Interviewer: What is the target, and where is the site?

Designer: It is a Rap1a/Tai family immunity protein from Methylobacterium, and the site is largely helical. Every structure and outcome here is a prediction, with no binding measurements behind it.

Interviewer: The target sequence is: MSWCRLHARPLRAAFGGMLLLGMLSVPVQAAPEGETSADIIEGCNQFIKFSRKGTPPRDADKLRRVGECIGAVRTTLAFVVRDDAVCPPPHAKLVDAAIIFSLHILQHPEELRENYVVVIQSALVGAWPCRPSKSL

The starting antibody Fv is: VH: EVQLVESGGGLVQPGGSLRLSCAASGFPYSYPSPTWVRQAPGKGLEWIGYISRDGDRAYYASWAKSRSTISRDTSKNTVYLQMGSLRAEDMAVYYCARYYREGGQLSQAWGQGTTVTVSS VL: AIRMTQSPSSFSASTGDRVTITCQASESKNLGPSWYQQKPGKAPKLLIYYNDWLTSGVPSRFSGSGSGTDFTLTISSLQPEDFATYYCAQYNNSPPPELVFGGGTKVEIK

The predicted pose of the binder on its target:
């Protein structure tokens, strides 16, 4: 397993010869500008709107933000599905993943300042678990 | 089904404090993170704040920040609002509300409200 | 902080009327408003979120529209149960989050 971003989670850390105590988790802080959920969410809401209405955005900035959303959501979804972290239902569409992210932000607006990959992944895991989710 | 119940309202004196509870049941999540909203008699809705899912960070309206504390007890699915230095303008019905998902769509549950009366 | 200015504050209408209520945000960078309905003595009910997404179970006569700073709630044909007070609300989309309500619009029977 590489030391960079691992797929779903670190699975194969070597126990005996590796002391990585300095790699203990640090509380998640605000992500750099351009890498936050706030940078992606508007494009995702526009993507969902145009998928529902069939009307493409005419504003060049809106078009760019839609493309950023599609890229962010598609890539994150492909990664977490490949790693068996997320199990989409049959016939799930990319816009369904964008909807999951958008609804997640309404429930957790503090995550607007967090890294969008982490937040999208968390939203998808919560909505499309590969095992029945524990209910209260 | 899903339910939110506010409690802890009643008569308080100016300068006093309140401690309200929002108890949740029937939600698909074990950690409800309701938002607090109030409404003075004959007035509009006013957001107070909420607490994050993890319970490690609370967020407040600017007017509430200096005298309010929102906390939660995940073992009881309950969120609390404490507010000090109460004034007449704090007389209101206090609601909690929470989003939840139902069939891929968003829904919102509201409690019935608990009334805080500030004696004059 | 974001401010939401809602108009009119009240008006009278008849069953069957097309009703529009406006809300203006003080900042243009936003995710679009939520709209709430409230009847006397009751908790608010969420009708619309993200500007034009209907909440589960809300009749299709309700719609949201607008962009930038100007937003509208429309009731295409007012029904007897629609006489109520309506609020817009919005989180800013910048940290830290802050939810702000408009002042409300009371729709009264003419």
């Amino acid at each position: 397993m590489s030391w960079c971003r691992l797929h779903a989670r670190p699975l194969r850390a070597a126990f005996g010869g590796m002391l990585l105590l300095g790699m203990l988790s640090v509380p998640v802080q605000a992500a750099p500008e351009g890498e936050t959920s706030a940078d992606i969410i508007e494009g995702c809401n526009q993507f969902i709107k145009f998928s529902r209405k069939g009307t493409p955005p005419r504003d060049a900035d809106k078009l760019r933000r839609v493309g950023e959303c599609i890229g962010a959501v598609r890539t994150t979804l492909a990664f977490v599905v490949r790693d068996d972290a997320v199990c989409p239902p049959p016939h799930a569409k990319l816009v369904d993943a964008a909807i999951i992210f958008s609804l997640h932000i309404l429930q957790h607006p503090e995550e607007l300042r967090e890294n969008y990959v982490v937040v999208i992944q968390s939203a998808l895991v919560g909505a499309w678990p590969c095992r029945p989710s524990k209910s209260l | 089904e899903v339910q939110l119940v506010e409690s802890g309202g009643g008569l308080v004196q100016p300068g006093g404090s309140l401690r309200l509870s929002c108890a949740a049941s029937g939600f698909p999540y074990s950690y409800p993170s309701p938002t607090w909203v109030r409404q003075a008699p004959g007035k509009g809705l006013e957001w107070i704040g909420y607490i994050s899912r993890d319970g490690d960070r609370a967020y407040y309206a600017s007017w509430a920040k200096s005298r309010s504390t929102i906390s939660r007890d995940t073992s009881k699915n309950t969120v609390y609002l404490q507010m000090g230095s109460l004034r007449a303008e704090d007389m209101a019905v206090y609601y909690c509300a929470r989003y939840y998902r139902e069939g891929g769509q968003l829904s919102q549950a509201w409690g019935q409200g608990t009334t805080v009366t500030v004696s004059s | 902080a974001i401010r939401m200015t809602q108009s009119p504050s009240s008006f009278s209408a008849s069953t069957g009327d097309r009703v529009t209520i406006t809300c203006q945000a003080s900042e243009s960078k936003n995710l679009g408003p939520s709209w709430y309905q409230q009847k006397p003595g009751k908790a608010p009910k969420l009708l619309i979120y993200y500007n034009d997404w209907l909440t589960s179970g809300v009749p299709s006569r309700f719609s949201g529209s607008g962009s930038g700073t100007d937003f509208t709630l429309t009731i295409s044909s007012l029904q007897p149960e629609d006489f109520a007070t309506y609020y817009c609300a919005q989180y800013n989309n910048s940290p830290p989050p802050e939810l702000v309500f408009g002042g409300g619009t009371k729709v009264e029977i003419k």

Numbering runs sequentially along each chain. H: and L: mark the binder's heavy and light chains; unprefixed residues are the target's. Is H:Y59D+L:W53Y expected to keep, gain or lose binding?

Designer: Likely to lose a great deal. Initially, H:Tyr59 rests against Glu110, and L:Trp53 against Ile48, Ser102 and Leu103. The variant has no reliable pose. Aspartate might repel Glu110, but either change could be responsible.

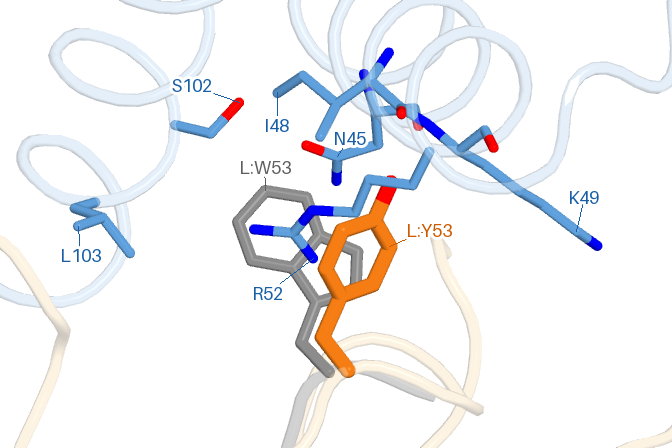
L:W53Y overlaid on the earlier pose near Ile48, Ser102 and Leu103, with the old side chain gray, the new orange and target residues blue. Only one of the repeated predictions is pictured each time, with dashes for its possible hydrogen bonds; the text follows the consensus of the predictions, so the two can differ.

Interviewer: How does L:P95D affect the bound state?

Designer: The modelled complex is stabilised, making this the current lead. Proline only leans on Arg113; aspartate keeps that contact and adds a salt bridge, whose opposite charges probably explain the gain.

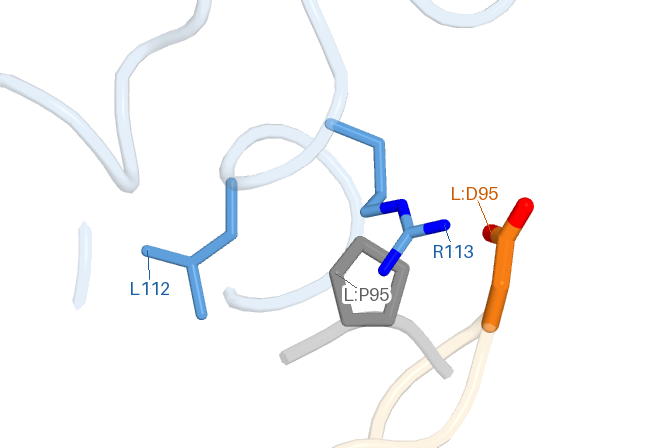
L:P95D beside Leu112 and Arg113.

Interviewer: Does H:S52H+H:R57T bind more tightly than the current lead?

Designer: No, predicted binding is weaker. Histidine hydrogen-bonds to Glu110, which serine only grazes, but threonine gives up arginine's hydrogen bond to the Val28 backbone. That loss may outweigh the new bond.

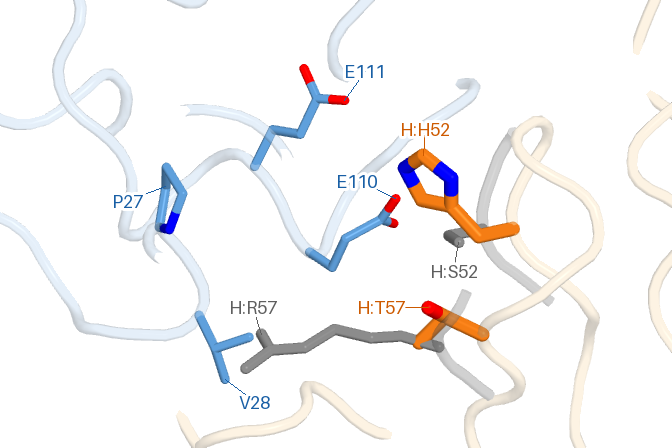
H:S52H+H:R57T with Val28 and Glu110.

Interviewer: How does H:R53Y+H:Y99G stack up?

Designer: Far behind in predicted binding, with no dependable pose. In the current lead, H:Arg53 lies against His108 and pairs with Glu111, while H:Tyr99 covers Leu106 and Gln107. Removing both the charge and the ring plausibly costs two anchors.

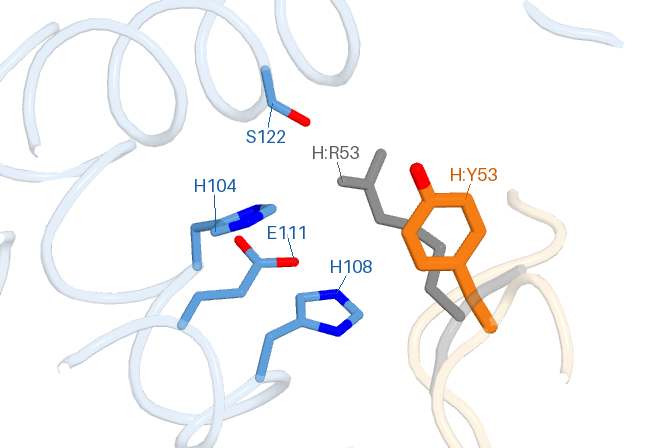
H:R53Y overlaid on the earlier pose near His108 and Glu111.

Interviewer: Is H:P28W+H:Y59K+L:W53M+L:P97M worth pursuing?

Designer: No, it is expected to bind worse. H:Lys59 only brushes Glu110, and L:Met53 retains just Asn45 from tryptophan's broad footprint. L:Met97 reaches Glu110 as well as Pro109, while H:Trp28 stays marginal. The pose also moves and L:Asp95 loses its salt bridge, so blame is hard to assign.

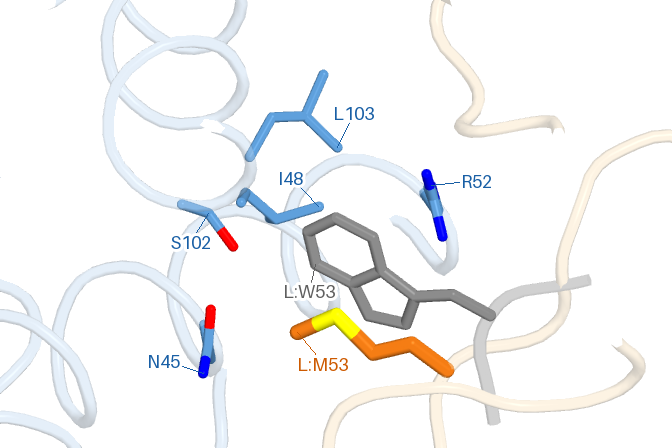
L:W53M with Asn45, Ile48 and Leu103.

Interviewer: Give me a call on H:Y31L+H:S52L+H:Y99I+H:L106T: keep, cut or indifferent?

Designer: Cut; computed binding worsens. H:Ile99 holds Leu106 but lets go of Gln107, and H:Thr106 scarcely reaches Leu103. These smaller side chains may cover the helix too thinly, despite H:Leu52 settling against Glu110. H:Leu31, like the tyrosine, makes no lasting contact.

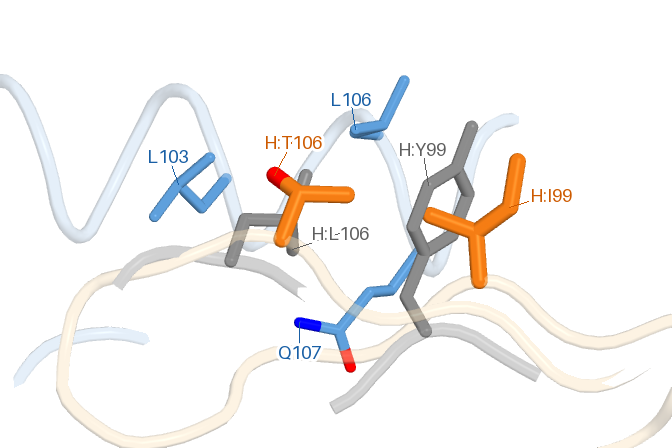
H:Y99I+H:L106T with Leu103, Leu106 and Gln107.

Interviewer: Should L:Y91I+L:P97L keep, gain or lose binding?

Designer: It is predicted to gain, and becomes the current lead. L:Ile91 touches Pro109 more lightly than tyrosine does, but L:Leu97 extends from Pro109 to Glu110. Elsewhere, H:Ser52 closes on Glu110 and L:Asn93 on Leu112, suggesting a snugger overall fit.

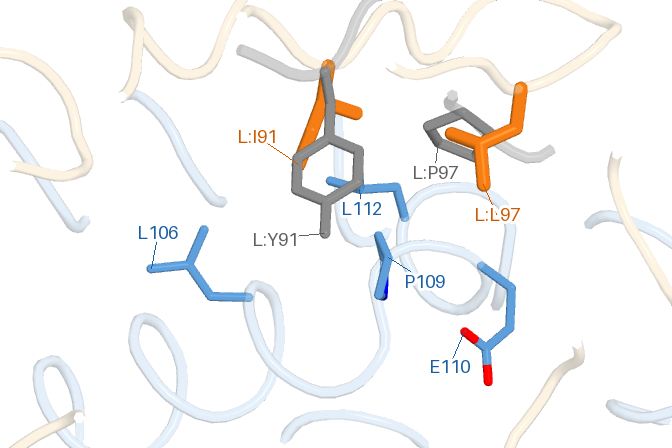
L:Y91I+L:P97L around Pro109, Glu110 and Leu112.

Interviewer: What does H:Y100F+H:E102I do to the bound state?

Designer: It stabilises it in the prediction, and both changes carry forward. The contacts do not explain why: tyrosine's faint touch on Gln107 disappears, and neither new residue steadily meets the target.

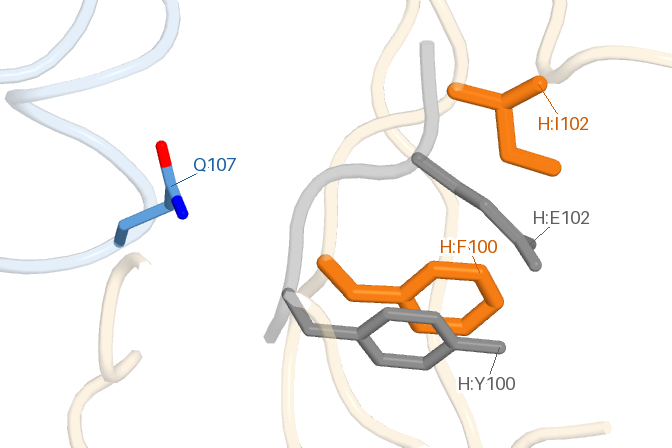
H:Y100F+H:E102I shown with Gln107.

Interviewer: Does H:S33R+H:Y59G bind more tightly?

Designer: No, modelled binding is much weaker. Arginine hydrogen-bonds to His108, which serine only skims, but glycine abandons Glu110. H:Tyr50 also loses its Pro109 contact and Glu110 hydrogen bond, so the H:Tyr59 ring may help support its neighbour.

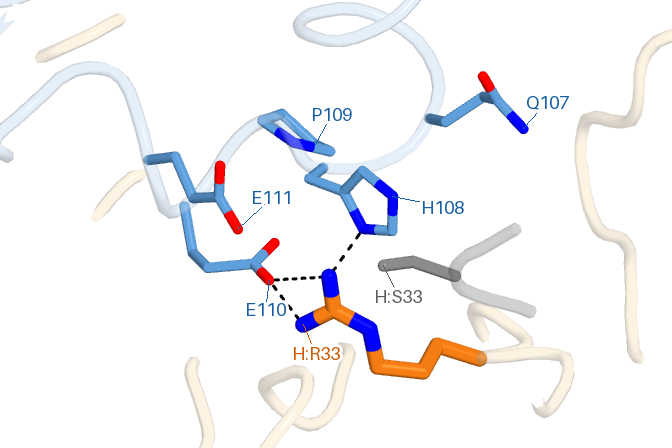
H:S33R near Gln107 and His108.

Interviewer: Where does H:D54G+H:Y59F stand against the current lead?

Designer: Roughly level in predicted binding, so the lead stays. Phenylalanine lies against Glu110 as tyrosine does, suggesting the hydroxyl is dispensable. Neither H:Asp54 nor its replacement holds a target contact.

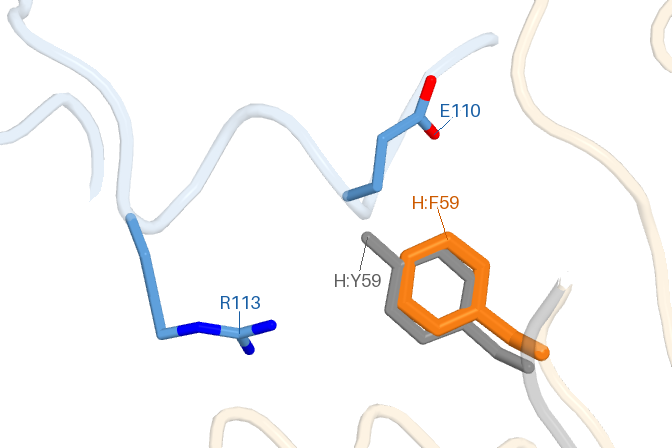
H:Y59F with Glu110 and Arg113.

Interviewer: Is H:D54G+H:G104A+L:W53T+L:N93T worth taking further?

Designer: Yes, it is expected to bind better and becomes the current lead. The methyl of H:Ala104 meets hydrophobic Ile99, which glycine hardly reaches. L:Thr53 gives up tryptophan's packing and merely grazes Arg52, yet L:Asp52 now meets Lys49, and H:Arg101 reaches Ala127. L:Thr93 sheds asparagine's faint contacts, and H:Gly54 stays clear. The new packing may drive the gain, but no change is isolated.

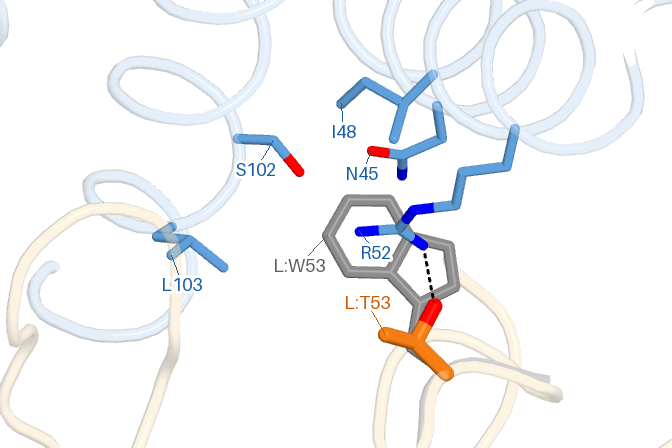
L:W53T with Asn45, Ile48, Arg52 and Leu103.

Interviewer: Keep, cut or indifferent on H:Y59R+L:Y50L?

Designer: Cut; predicted binding falls sharply. L:Tyr50 spans Asn45, Ser102 and Leu106 and hydrogen-bonds to the Ser102 backbone; leucine retains only Leu106. H:Arg59 loses Glu110 despite their opposite charges. A new salt bridge from L:Asp52 to Arg52 apparently cannot make up for both rings.

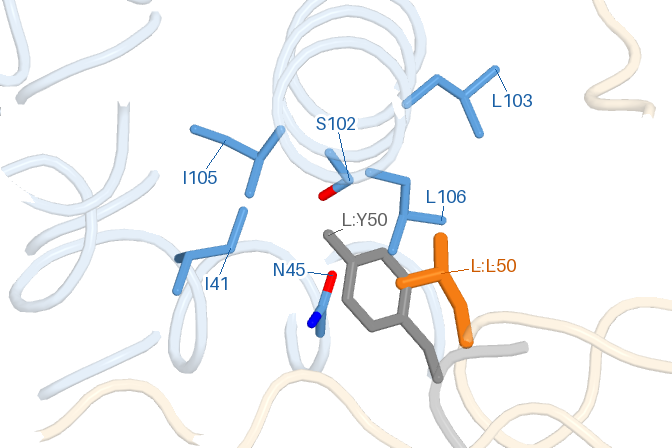
L:Y50L with Asn45, Ser102 and Leu106.

Interviewer: Is L:Y50F+L:N92R expected to keep, gain or lose binding?

Designer: Expected to lose it. Phenylalanine preserves the ring's packing but cannot hydrogen-bond to Ser102, which suggests this hydroxyl matters. L:Arg92, like asparagine, has no stable contact, though it could act indirectly.

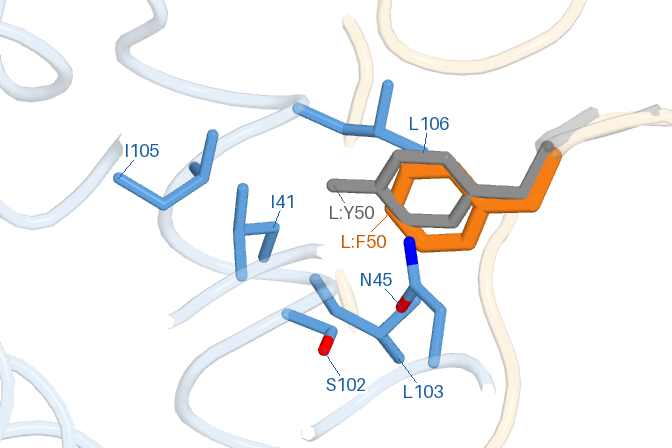
L:Y50F with Asn45, Ser102 and Leu106.

Interviewer: How would you characterise the impact of H:Y29L+L:Y49W?

Designer: The computed bound state is strongly destabilised. L:Trp49 keeps Leu103 and Leu106 and adds Ser102, while H:Leu29 trades a glancing touch on Gln107 for others near the target's end. H:Arg53 loses a hydrogen bond to Ser122, but new ones form elsewhere, so the contacts leave this large drop unexplained.

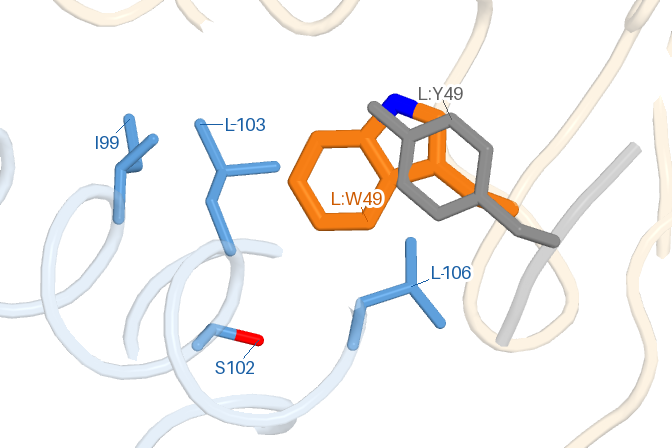
L:Y49W with Ser102, Leu103 and Leu106.

Interviewer: Does H:Y29M+H:Y59R+L:T53N+L:I91P bind more tightly than the current lead?

Designer: No, predicted binding is far weaker. L:Asn53 gains a hydrogen bond to Arg52, but L:Pro91 loses Pro109 and H:Met29 leaves Gln107. H:Arg59 exchanges packing against Glu110 for a place near Arg113, where like charges probably repel.

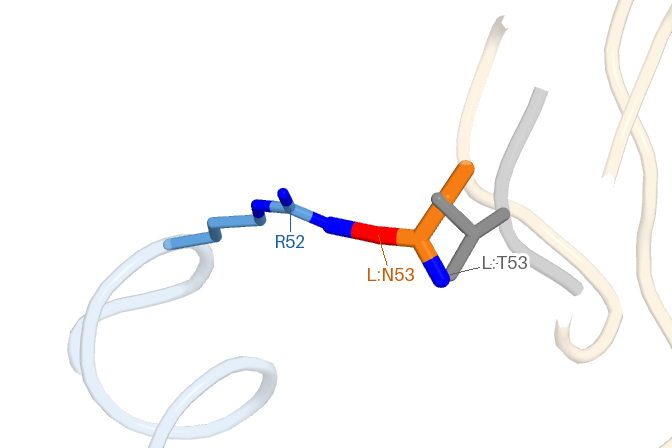
L:T53N beside Arg52.

Interviewer: Which design comes out best overall?

Designer: The one carrying H:D54G+H:Y100F+H:E102I+H:G104A and L:W53T+L:Y91I+L:N93T+L:P95D+L:P97L. It is predicted to bind far better than the start, with a confidently modelled interface.

Its sequence is: VH: EVQLVESGGGLVQPGGSLRLSCAASGFPYSYPSPTWVRQAPGKGLEWIGYISRGGDRAYYASWAKSRSTISRDTSKNTVYLQMGSLRAEDMAVYYCARYFRIGAQLSQAWGQGTTVTVSS VL: AIRMTQSPSSFSASTGDRVTITCQASESKNLGPSWYQQKPGKAPKLLIYYNDTLTSGVPSRFSGSGSGTDFTLTISSLQPEDFATYYCAQINTSDPLELVFGGGTKVEIK

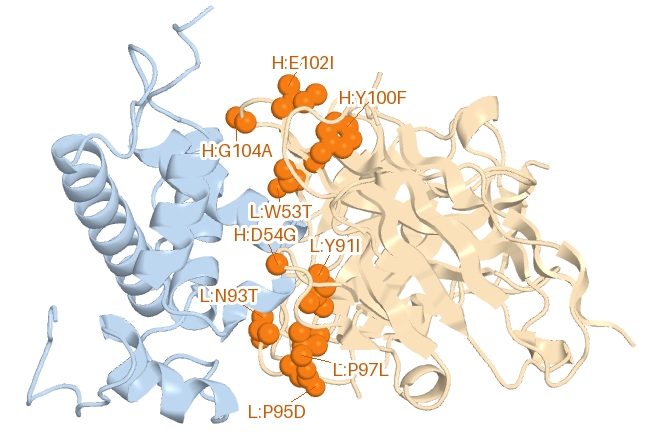
The final complex, with the target pale blue, the binder pale orange and side chains that differ from the start as orange spheres.

Interviewer: What does this target want from a binder?

Designer: The predictions favour aromatic and hydrophobic cover along the helix from Ile99 to Gln107. L:Tyr49, L:Tyr50, H:Tyr99, H:Ala104 and H:Leu106 supply it, with L:Tyr50 also bonding to the Ser102 backbone. Around Pro109 and Glu110, they favour hydrogen-bonding H:Tyr50, aliphatic L:Ile91 and L:Leu97, and a ring at H:59, apparently either tyrosine or phenylalanine.

Complementary charges surround this patch: H:Arg53 with Glu111, H:Arg57 with Glu114, and L:Asp52 with Lys49. L:Asp95 helps when introduced, although its Arg113 bridge is absent from the final interface.

Since changes mostly come in groups, the warnings are tentative. The predictions disfavour charged residues or glycine at H:59, smaller side chains at H:99, tryptophan at L:49, and losing the L:Tyr50 hydroxyl or either of those arginines.